Scientist: The target is a phasin domain-containing protein from Hyphomicrobiales, with this sequence: MPTDITADLASIANQIIAQATTIGGETWSKIQKSAPLYIRGFSQNLLDIAAGVLANEITKADAKLYLLNARLLLVQGIANTAQIMLVQVQKFIDSVLNIVKGAINTSLKVAIL

The starting minibinder is: MEELERRAREAIRRAIALRARLDRGDDDDEEEIEEEMDSLFESLKEISRELKEEGSPEARVYLLYLAFAFLLVML

Structure prediction before any mutation:
């Protein structure tokens, strides 16, 4: 059965939002209105970077820089909207990264079957 | 397409195994891990190029999975 790539991206974003709501507590309630937008954009940005590497359009070194920039853009969007302390934003970003890795790993294990 | 599918699945298994090594945090293996990472990425690029030439709906799904494999290792 063909898998809808757009549905896969939406599923990843929704998993990130759900997990982040659980982890974020009071911090999350301050940024909840804008967080889905920034998280979806971050997820799409990650996939665009990966596609560029696989198409041999950007180098591995460029990808490392672009991944850093994607993280910083997420941090700046959240910090500007919620005016949250930098330490809490860093913990939030680490949680988002772990959720993304988990969702990706789950998707890959299904593809192997 | 069956051979491309087999090669894609093998590359995905390599990515999952490499992520597990990275998560263990063994600093003594850093150079070996970097060499495997470079080898894996070359394979991902080769398979991706062939999948793009195939162009089928099934090939597009595997292209997404290879992008996930890259991200799994890099994040």
């Amino acid at each position: 059965m063909p898998t809808d790539i757009t549905a896969d991206l939406a599923s990843i974003a929704n998993q990130i939002i759900a997990q982040a709501t659980t982890i974020g507590g009071e911090t999350w309630s301050k940024i909840q209105k804008s967080a889905p937008l920034y998280i979806r954009g971050f997820s799409q940005n990650l996939l665009d970077i990966a596609a560029g590497v696989l198409a041999n359009e950007i180098t591995k070194a460029d990808a490392k820089l672009y991944l850093l920039n994607a993280r910083l853009l997420l941090v700046q969007g959240i910090a500007n909207t919620a005016q949250i302390m930098l330490v809490q934003v860093q913990k939030f970003i680490d949680s988002v990264l772990n959720i993304v890795k988990g969702a990706i790993n789950t998707s890959l294990k299904v593809a192997i079957l | 397409m069956e051979e491309l599918e087999r090669r894609a699945r093998e590359a995905i298994r390599r990515a999952i195994a490499l992520r597990a090594r990275l998560d263990r945090g063994d600093d003594d293996d850093e150079e070996e891990i970097e060499e495997e990472m470079d080898s894996l990425f070359e394979s991902l690029k080769e398979i991706s190029r062939e999948l793009k030439e195939e162009g089928s709906p099934e090939a597009r799904v595997y292209l997404l999975y290879l992008a996930f494999a890259f991200l799994l290792v890099m994040l």

Where do they meet?

Colleague: The binder's three helices cover a largely helical site. It has hydrophobic patches around the target's Leu46, Ala50 and Leu54 and around its Ile104, Leu108 and Ile112, with Lys60 and Lys101 nearby. All structures and binding outcomes here are computed, not measured.

Scientist: Take the binder's arginine 9 to methionine and alanine 69 to glutamate. Arg9 grazes the target's Ala111, Ile112 and Leu113, and Ala69 grazes its Leu108. Is this variant tighter or looser than the start?

Colleague: Much looser, by prediction, with no reliable pose. A charge beside the target's Leu108 may be costly, but the two substitutions can't be separated.

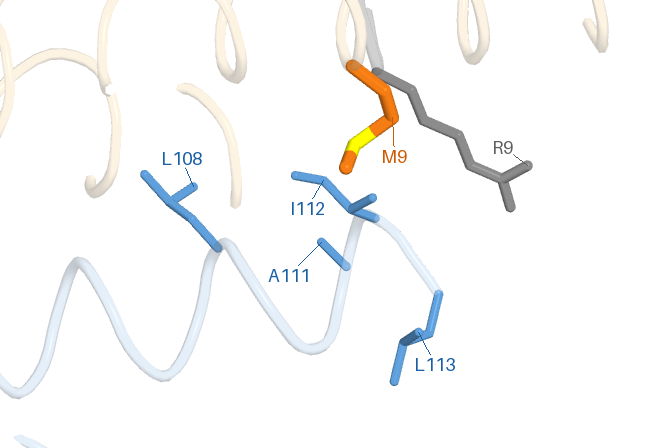
Arginine 9 to methionine overlaid on the earlier pose near target Ala111 and Ile112, with the old side chain gray, the new orange and target residues blue. Only one of the repeated predictions is pictured each time, with dashes for its possible hydrogen bonds; some don't hold up in repeat predictions, and the text doesn't count them.

Scientist: How would binding shift with methionine 37 to glutamine, leucine 44 to isoleucine and leucine 75 to valine? Met37 brushes the target's Lys60, Leu44 rests on its Leu54, and the terminal Leu75 meets its Leu46 and Lys101.

Colleague: It would likely weaken sharply, and no dependable complex emerges. Isoleucine and valine branch close to the backbone, so they may fit differently from leucine.

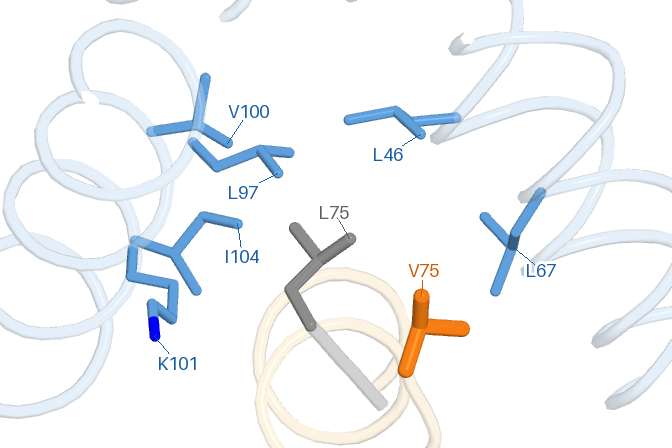
Leucine 75 to valine overlaid near target Leu46 and Lys101.

Scientist: What do arginine 13 to leucine, leucine 66 to tyrosine and phenylalanine 70 to histidine do to complex formation? Arg13 lies against the target's Ile112, Leu66 skims its Leu54, and Phe70 covers its Ala50 and Val53.

Colleague: It is predicted to be strongly disfavoured, with no settled arrangement. A polar histidine on that nonpolar patch is one suspect.

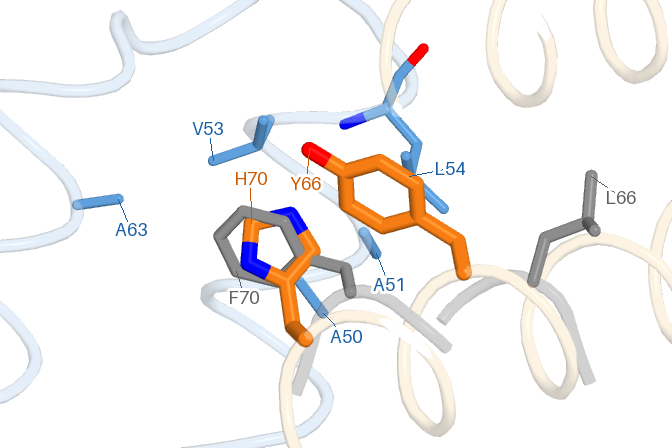
Phenylalanine 70 to histidine and leucine 66 to tyrosine overlaid near target Ala50, Val53 and Leu54.

Scientist: How does the binder fare with phenylalanine 41 to leucine and alanine 69 to asparagine? Phe41 leans on the target's Lys60, and Ala69 is just within reach of its Leu108.

Colleague: Far worse in the modelling, which cannot place it confidently. Either less cover for the lysine or a polar group beside the leucine could be responsible.

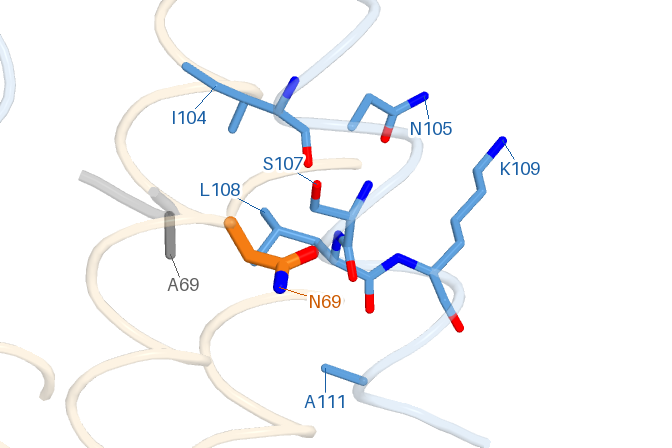
Alanine 69 to asparagine overlaid near target Leu108.

Scientist: Leu71, on the third helix, nestles among the target's Leu46, Leu47, Ala50 and Ile104. Is leucine 71 to arginine tighter or looser?

Colleague: It is predicted to be far looser, without a credible pose. That hydrophobic pocket probably cannot accommodate a long, charged side chain.

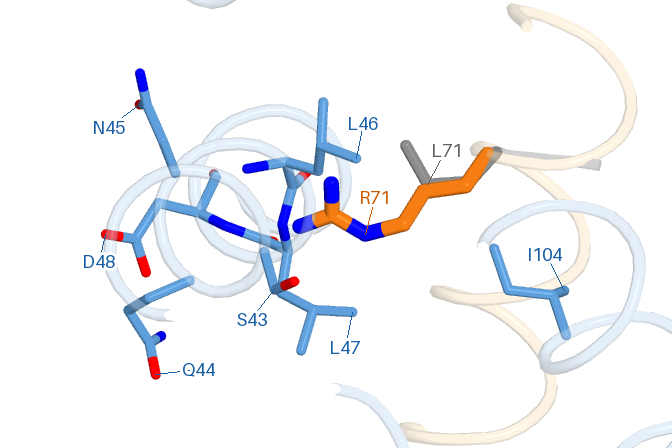
Leucine 71 to arginine overlaid near target Leu46, Leu47 and Ile104.

Scientist: How would binding respond to aspartate 38 to lysine, lysine 45 to glutamate and phenylalanine 68 to tryptophan? Asp38 forms a salt bridge with the target's Lys60. Lys45 meets its Val53, Leu54 and Asn56, and Phe68 its Ile12, Leu47, Ile104, Ser107 and Leu108.

Colleague: It would probably weaken greatly, as no convincing complex forms. The salt bridge would give way to repulsion, and tryptophan may crowd an enclosed position.

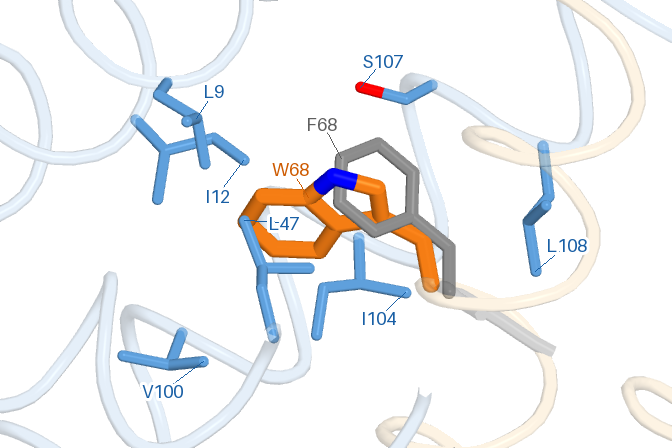
Phenylalanine 68 to tryptophan overlaid near target Ile12, Ile104 and Leu108.

Scientist: Back to Leu71, in its pocket by the target's Leu46 and Ile104. What is expected of complex formation with leucine 71 to tyrosine?

Colleague: It is predicted to be heavily disfavoured, with an uncertain pose. Tyrosine and arginine both add size and polarity, so the pocket seems to prefer something compact and aliphatic.

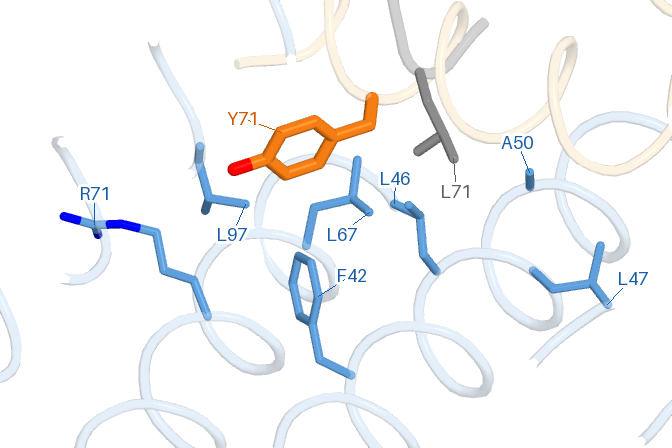
Leucine 71 to tyrosine near target Leu46, Leu47 and Ala50.

Scientist: How does arginine 9 to lysine fare? Arg9, on the first helix, only skirts the target's last residues, Ala111 to Leu113.

Colleague: It fares better in the prediction and becomes the current lead. Lys9 settles against the target's Ile112. Its slimmer tip may let the hydrocarbon stem lie closer while keeping the charge.

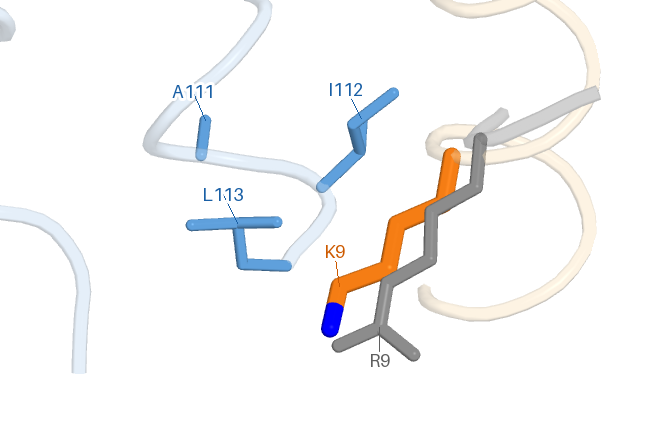
Arginine 9 to lysine beside target Ala111, Ile112 and Leu113.

Scientist: Leu44, on the second helix, presses on the target's Leu54. Is leucine 44 to lysine tighter or looser than the current lead?

Colleague: Far looser, as modelled, with no trustworthy pose. A charge probably disrupts this hydrophobic pairing.

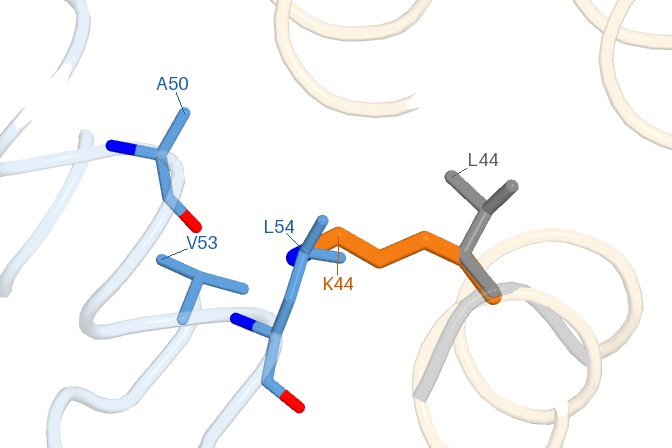
Leucine 44 to lysine overlaid near target Val53 and Leu54.

Scientist: How would binding shift with leucine 44 to phenylalanine, leucine 64 to glutamate and leucine 66 to phenylalanine? Leu44 contacts the target's Leu54, Leu66 just reaches it, and Leu64 now sits on its Ala7.

Colleague: It would likely weaken a great deal. The binder shifts: Phe44 meets the target's Val53, Glu64 grazes its Leu47, and Phe66 finds no stable partner. Despite new contacts elsewhere, the binder's Ile12 and Arg13 leave the target's Ile112. Extra bulk or the new charge may dislodge it.

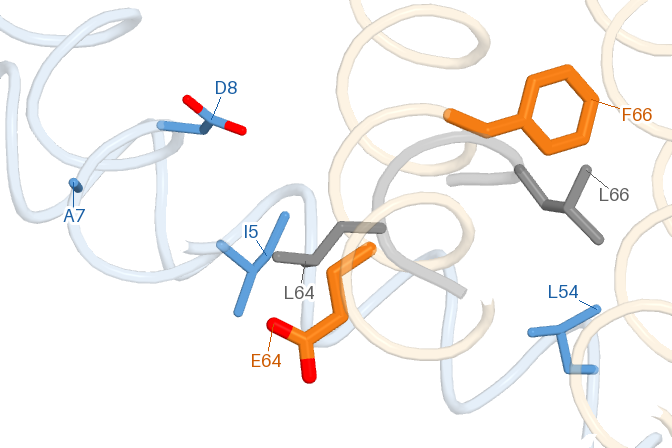
Leucine 64 to glutamate and leucine 66 to phenylalanine with target Ala7, Asp8 and Leu54.

Scientist: Arg19 sits near a like charge, the target's Lys101. What does arginine 19 to lysine do to complex formation?

Colleague: It is predicted to leave it about unchanged, so the current lead stays. Lys19 brushes the target's Asn105, and the binder's Lys9 gains a hydrogen bond to the backbone of target Leu113. Either basic residue seems acceptable.

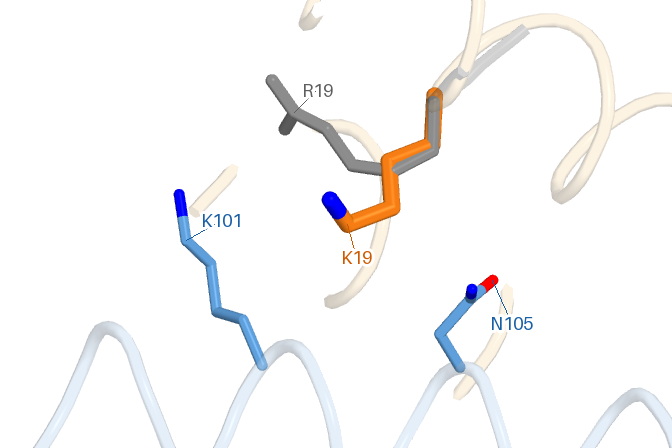
Arginine 19 to lysine near target Lys101 and Asn105.

Scientist: How do tyrosine 65 to phenylalanine and phenylalanine 70 to tyrosine fare together? Tyr65 touches the target's Pro2, Thr6, Leu108 and Ala111, hydrogen bonding to Thr6. Phe70 covers its Ala50 and Val53.

Colleague: Far worse, with no reliable complex predicted. One ring loses a bonding hydroxyl and the other gains one beside nonpolar residues. Either could matter.

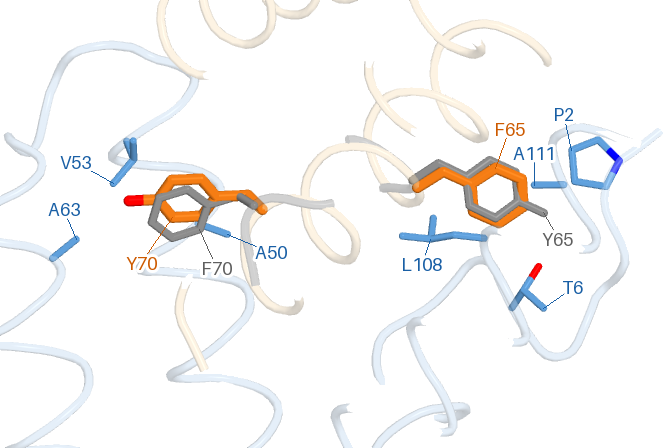
Tyrosine 65 to phenylalanine and phenylalanine 70 to tyrosine overlaid near target Thr6, Ala50 and Val53.

Scientist: Consider isoleucine 16 to arginine, serine 48 to alanine and alanine 67 to lysine. Ile16 lies on the target's Leu108 and Lys109. Ser48 and Ala67 skim its Leu54, and Ala67 also its Leu47 and Ala50. Tighter or looser?

Colleague: Tighter, by prediction, and all three carry into the current lead. Arg16 keeps the old packing and hydrogen bonds to the target's Asn105, including its backbone. Ala48 rests on target Leu54, and Lys67 stretches across target Ala50, Ala51 and Leu54. Fuller coverage may explain the gain, though no one substitution can be credited.

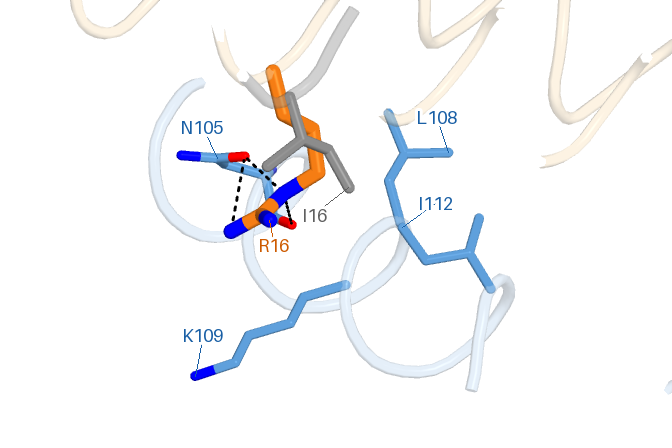
Isoleucine 16 to arginine beside target Asn105, Leu108 and Lys109.

Scientist: How would binding shift with arginine 16 to isoleucine and arginine 19 to lysine? Arg16 has those bonds and packing contacts, and Arg19 lies against the target's Lys101.

Colleague: It would probably not shift, and the current lead stands. Ile16 keeps the packing on target Leu108 and Lys109 without the hydrogen bonds, while Lys19 remains near target Lys101. Those bonds therefore look dispensable.

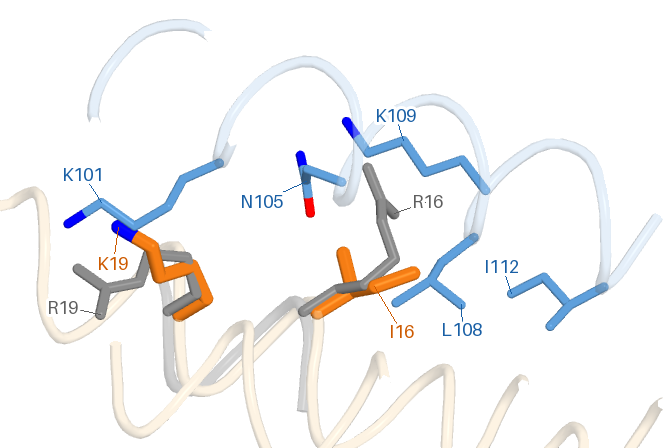
Arginine 16 to isoleucine and arginine 19 to lysine near target Lys101, Asn105 and Leu108.

Scientist: And complex formation with arginine 16 to tyrosine, again replacing the residue that spans the target's Asn105, Leu108 and Lys109?

Colleague: It is predicted to be strongly disfavoured. Tyr16 bonds to the target's Asn105 and meets its Lys101, but leaves its Leu108 and Lys109. The binder's Arg19 also loses target Lys101. Arginine and isoleucine both cover Leu108 and Lys109, which suggests that packing matters most.

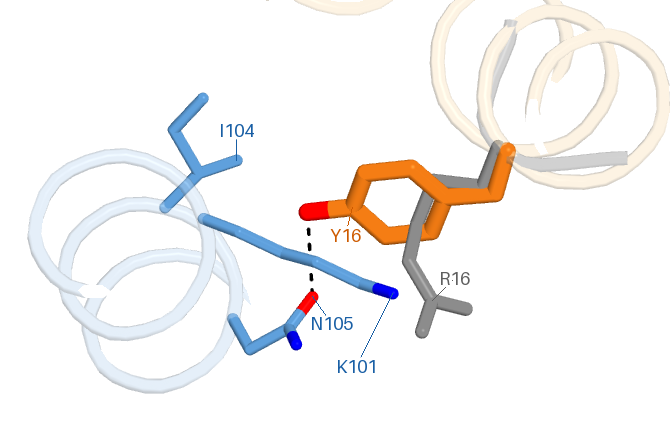
Arginine 16 to tyrosine near target Lys101 and Asn105, with the old binder overlaid on the new pose.

Scientist: Pro57, on the third helix, has no lasting contact with the target. How does proline 57 to isoleucine fare?

Colleague: Far worse in the prediction. Ile57 makes no steady contact either, yet the pose moves and the binder's Arg13, Arg16 and Arg19 lose interactions. Local contacts don't explain this; proline may help position the helix.

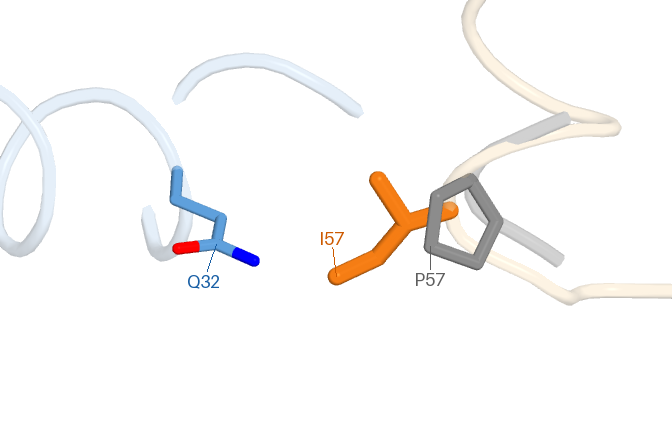
Proline 57 to isoleucine with target Gln32, the old binder overlaid on the new pose.

Scientist: Leu44 and Ala48 both rest on the target's Leu54. Is the variant with leucine 44 to methionine and alanine 48 to tryptophan tighter or looser?

Colleague: It is predicted to be tighter, and becomes the current lead. Met44 keeps the contact, while Trp48 spreads over the target's Ala51, Leu54 and Ala55. The binder's Phe68 and Phe70 shed some contacts. A broad ring beside a flexible chain plausibly suits this patch, but neither is isolated.

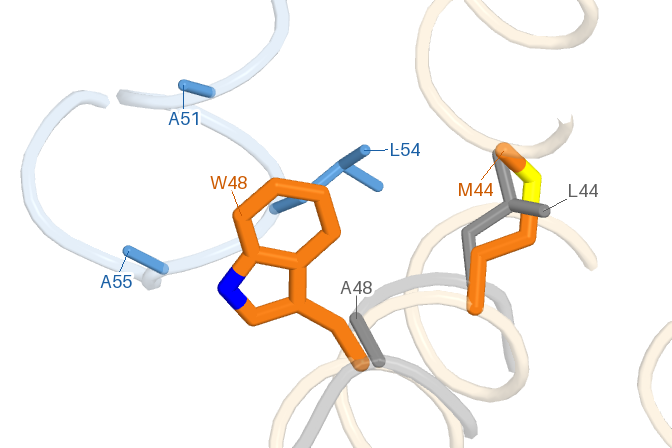
Alanine 48 to tryptophan and leucine 44 to methionine against target Ala51, Leu54 and Ala55.

Scientist: How would binding shift with alanine 69 to arginine and phenylalanine 70 to asparagine? Ala69 grazes the target's Leu108, and Phe70 lies on its Ala50 and Val53.

Colleague: It would likely weaken severely, leaving no clear pose. Both bring polar groups to hydrophobic surroundings, and asparagine gives up the ring.

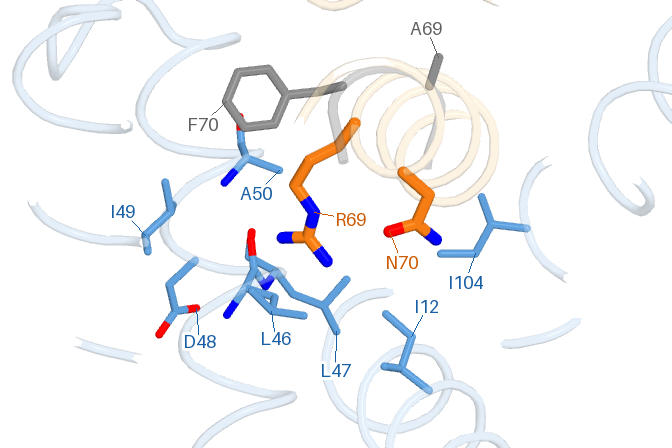
Phenylalanine 70 to asparagine and alanine 69 to arginine overlaid near target Leu47, Ala50 and Ile104.

Scientist: What do aspartate 23 to leucine and phenylalanine 70 to tryptophan do to complex formation? Asp23 just reaches the target's Lys101, and Phe70 still covers its Ala50 and Val53.

Colleague: They are predicted to leave it about the same, so neither is kept. Leu23 has no steady partner, while Trp70 also reaches the target's Ile49, Ala63 and Leu67. The binder's Glu34 loses a salt bridge to target Lys64, so gains and losses may cancel.

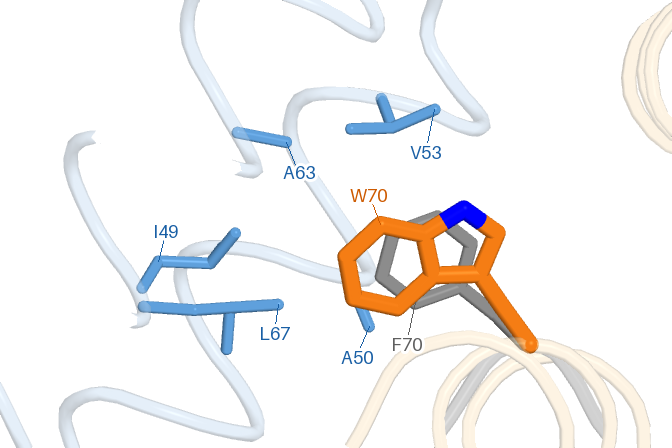
Phenylalanine 70 to tryptophan against target Ile49, Ala50, Val53, Ala63 and Leu67.

Scientist: Which design is best overall?

Colleague: The one carrying Lys9, Arg16, Met44, Trp48 and Lys67. It is predicted to bind far better than the start, with a confidently modelled interface. Its sequence is: MEELERRAKEAIRRARALRARLDRGDDDDEEEIEEEMDSLFESMKEIWRELKEEGSPEARVYLLYLKFAFLLVML

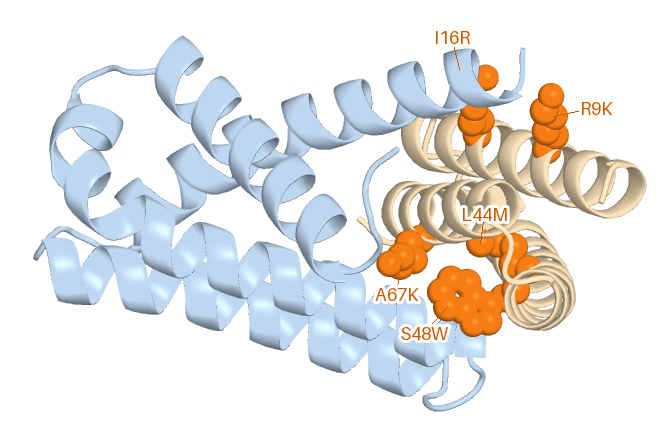
The whole final complex, with the target pale blue, the binder pale orange and side chains that differ from the start as orange spheres.

Scientist: What does this target want from a binder?

Colleague: The predictions favor a hydrophobic centre on the third helix: Leu71 against the target's Leu46 and Ala50, Phe68 against its Ile12, Ile104 and Leu108, and phenylalanine or perhaps tryptophan at binder position 70. Around the target's Ala51 and Leu54, they favor Met44, Trp48 and Lys67, though these only arrive in combinations.

On the first helix, Lys9 suits the target's Ile112, and arginine or isoleucine at 16 covers its Leu108 and Lys109. The binder's acidic Glu34 and Asp38 complement the target's Lys60.

The clearest things to avoid in the binder are arginine or tyrosine at 71, lysine at 44, tyrosine at 16 and isoleucine in place of Pro57. Polar substitutions at 69 and 70 also look risky, although each comes with other changes.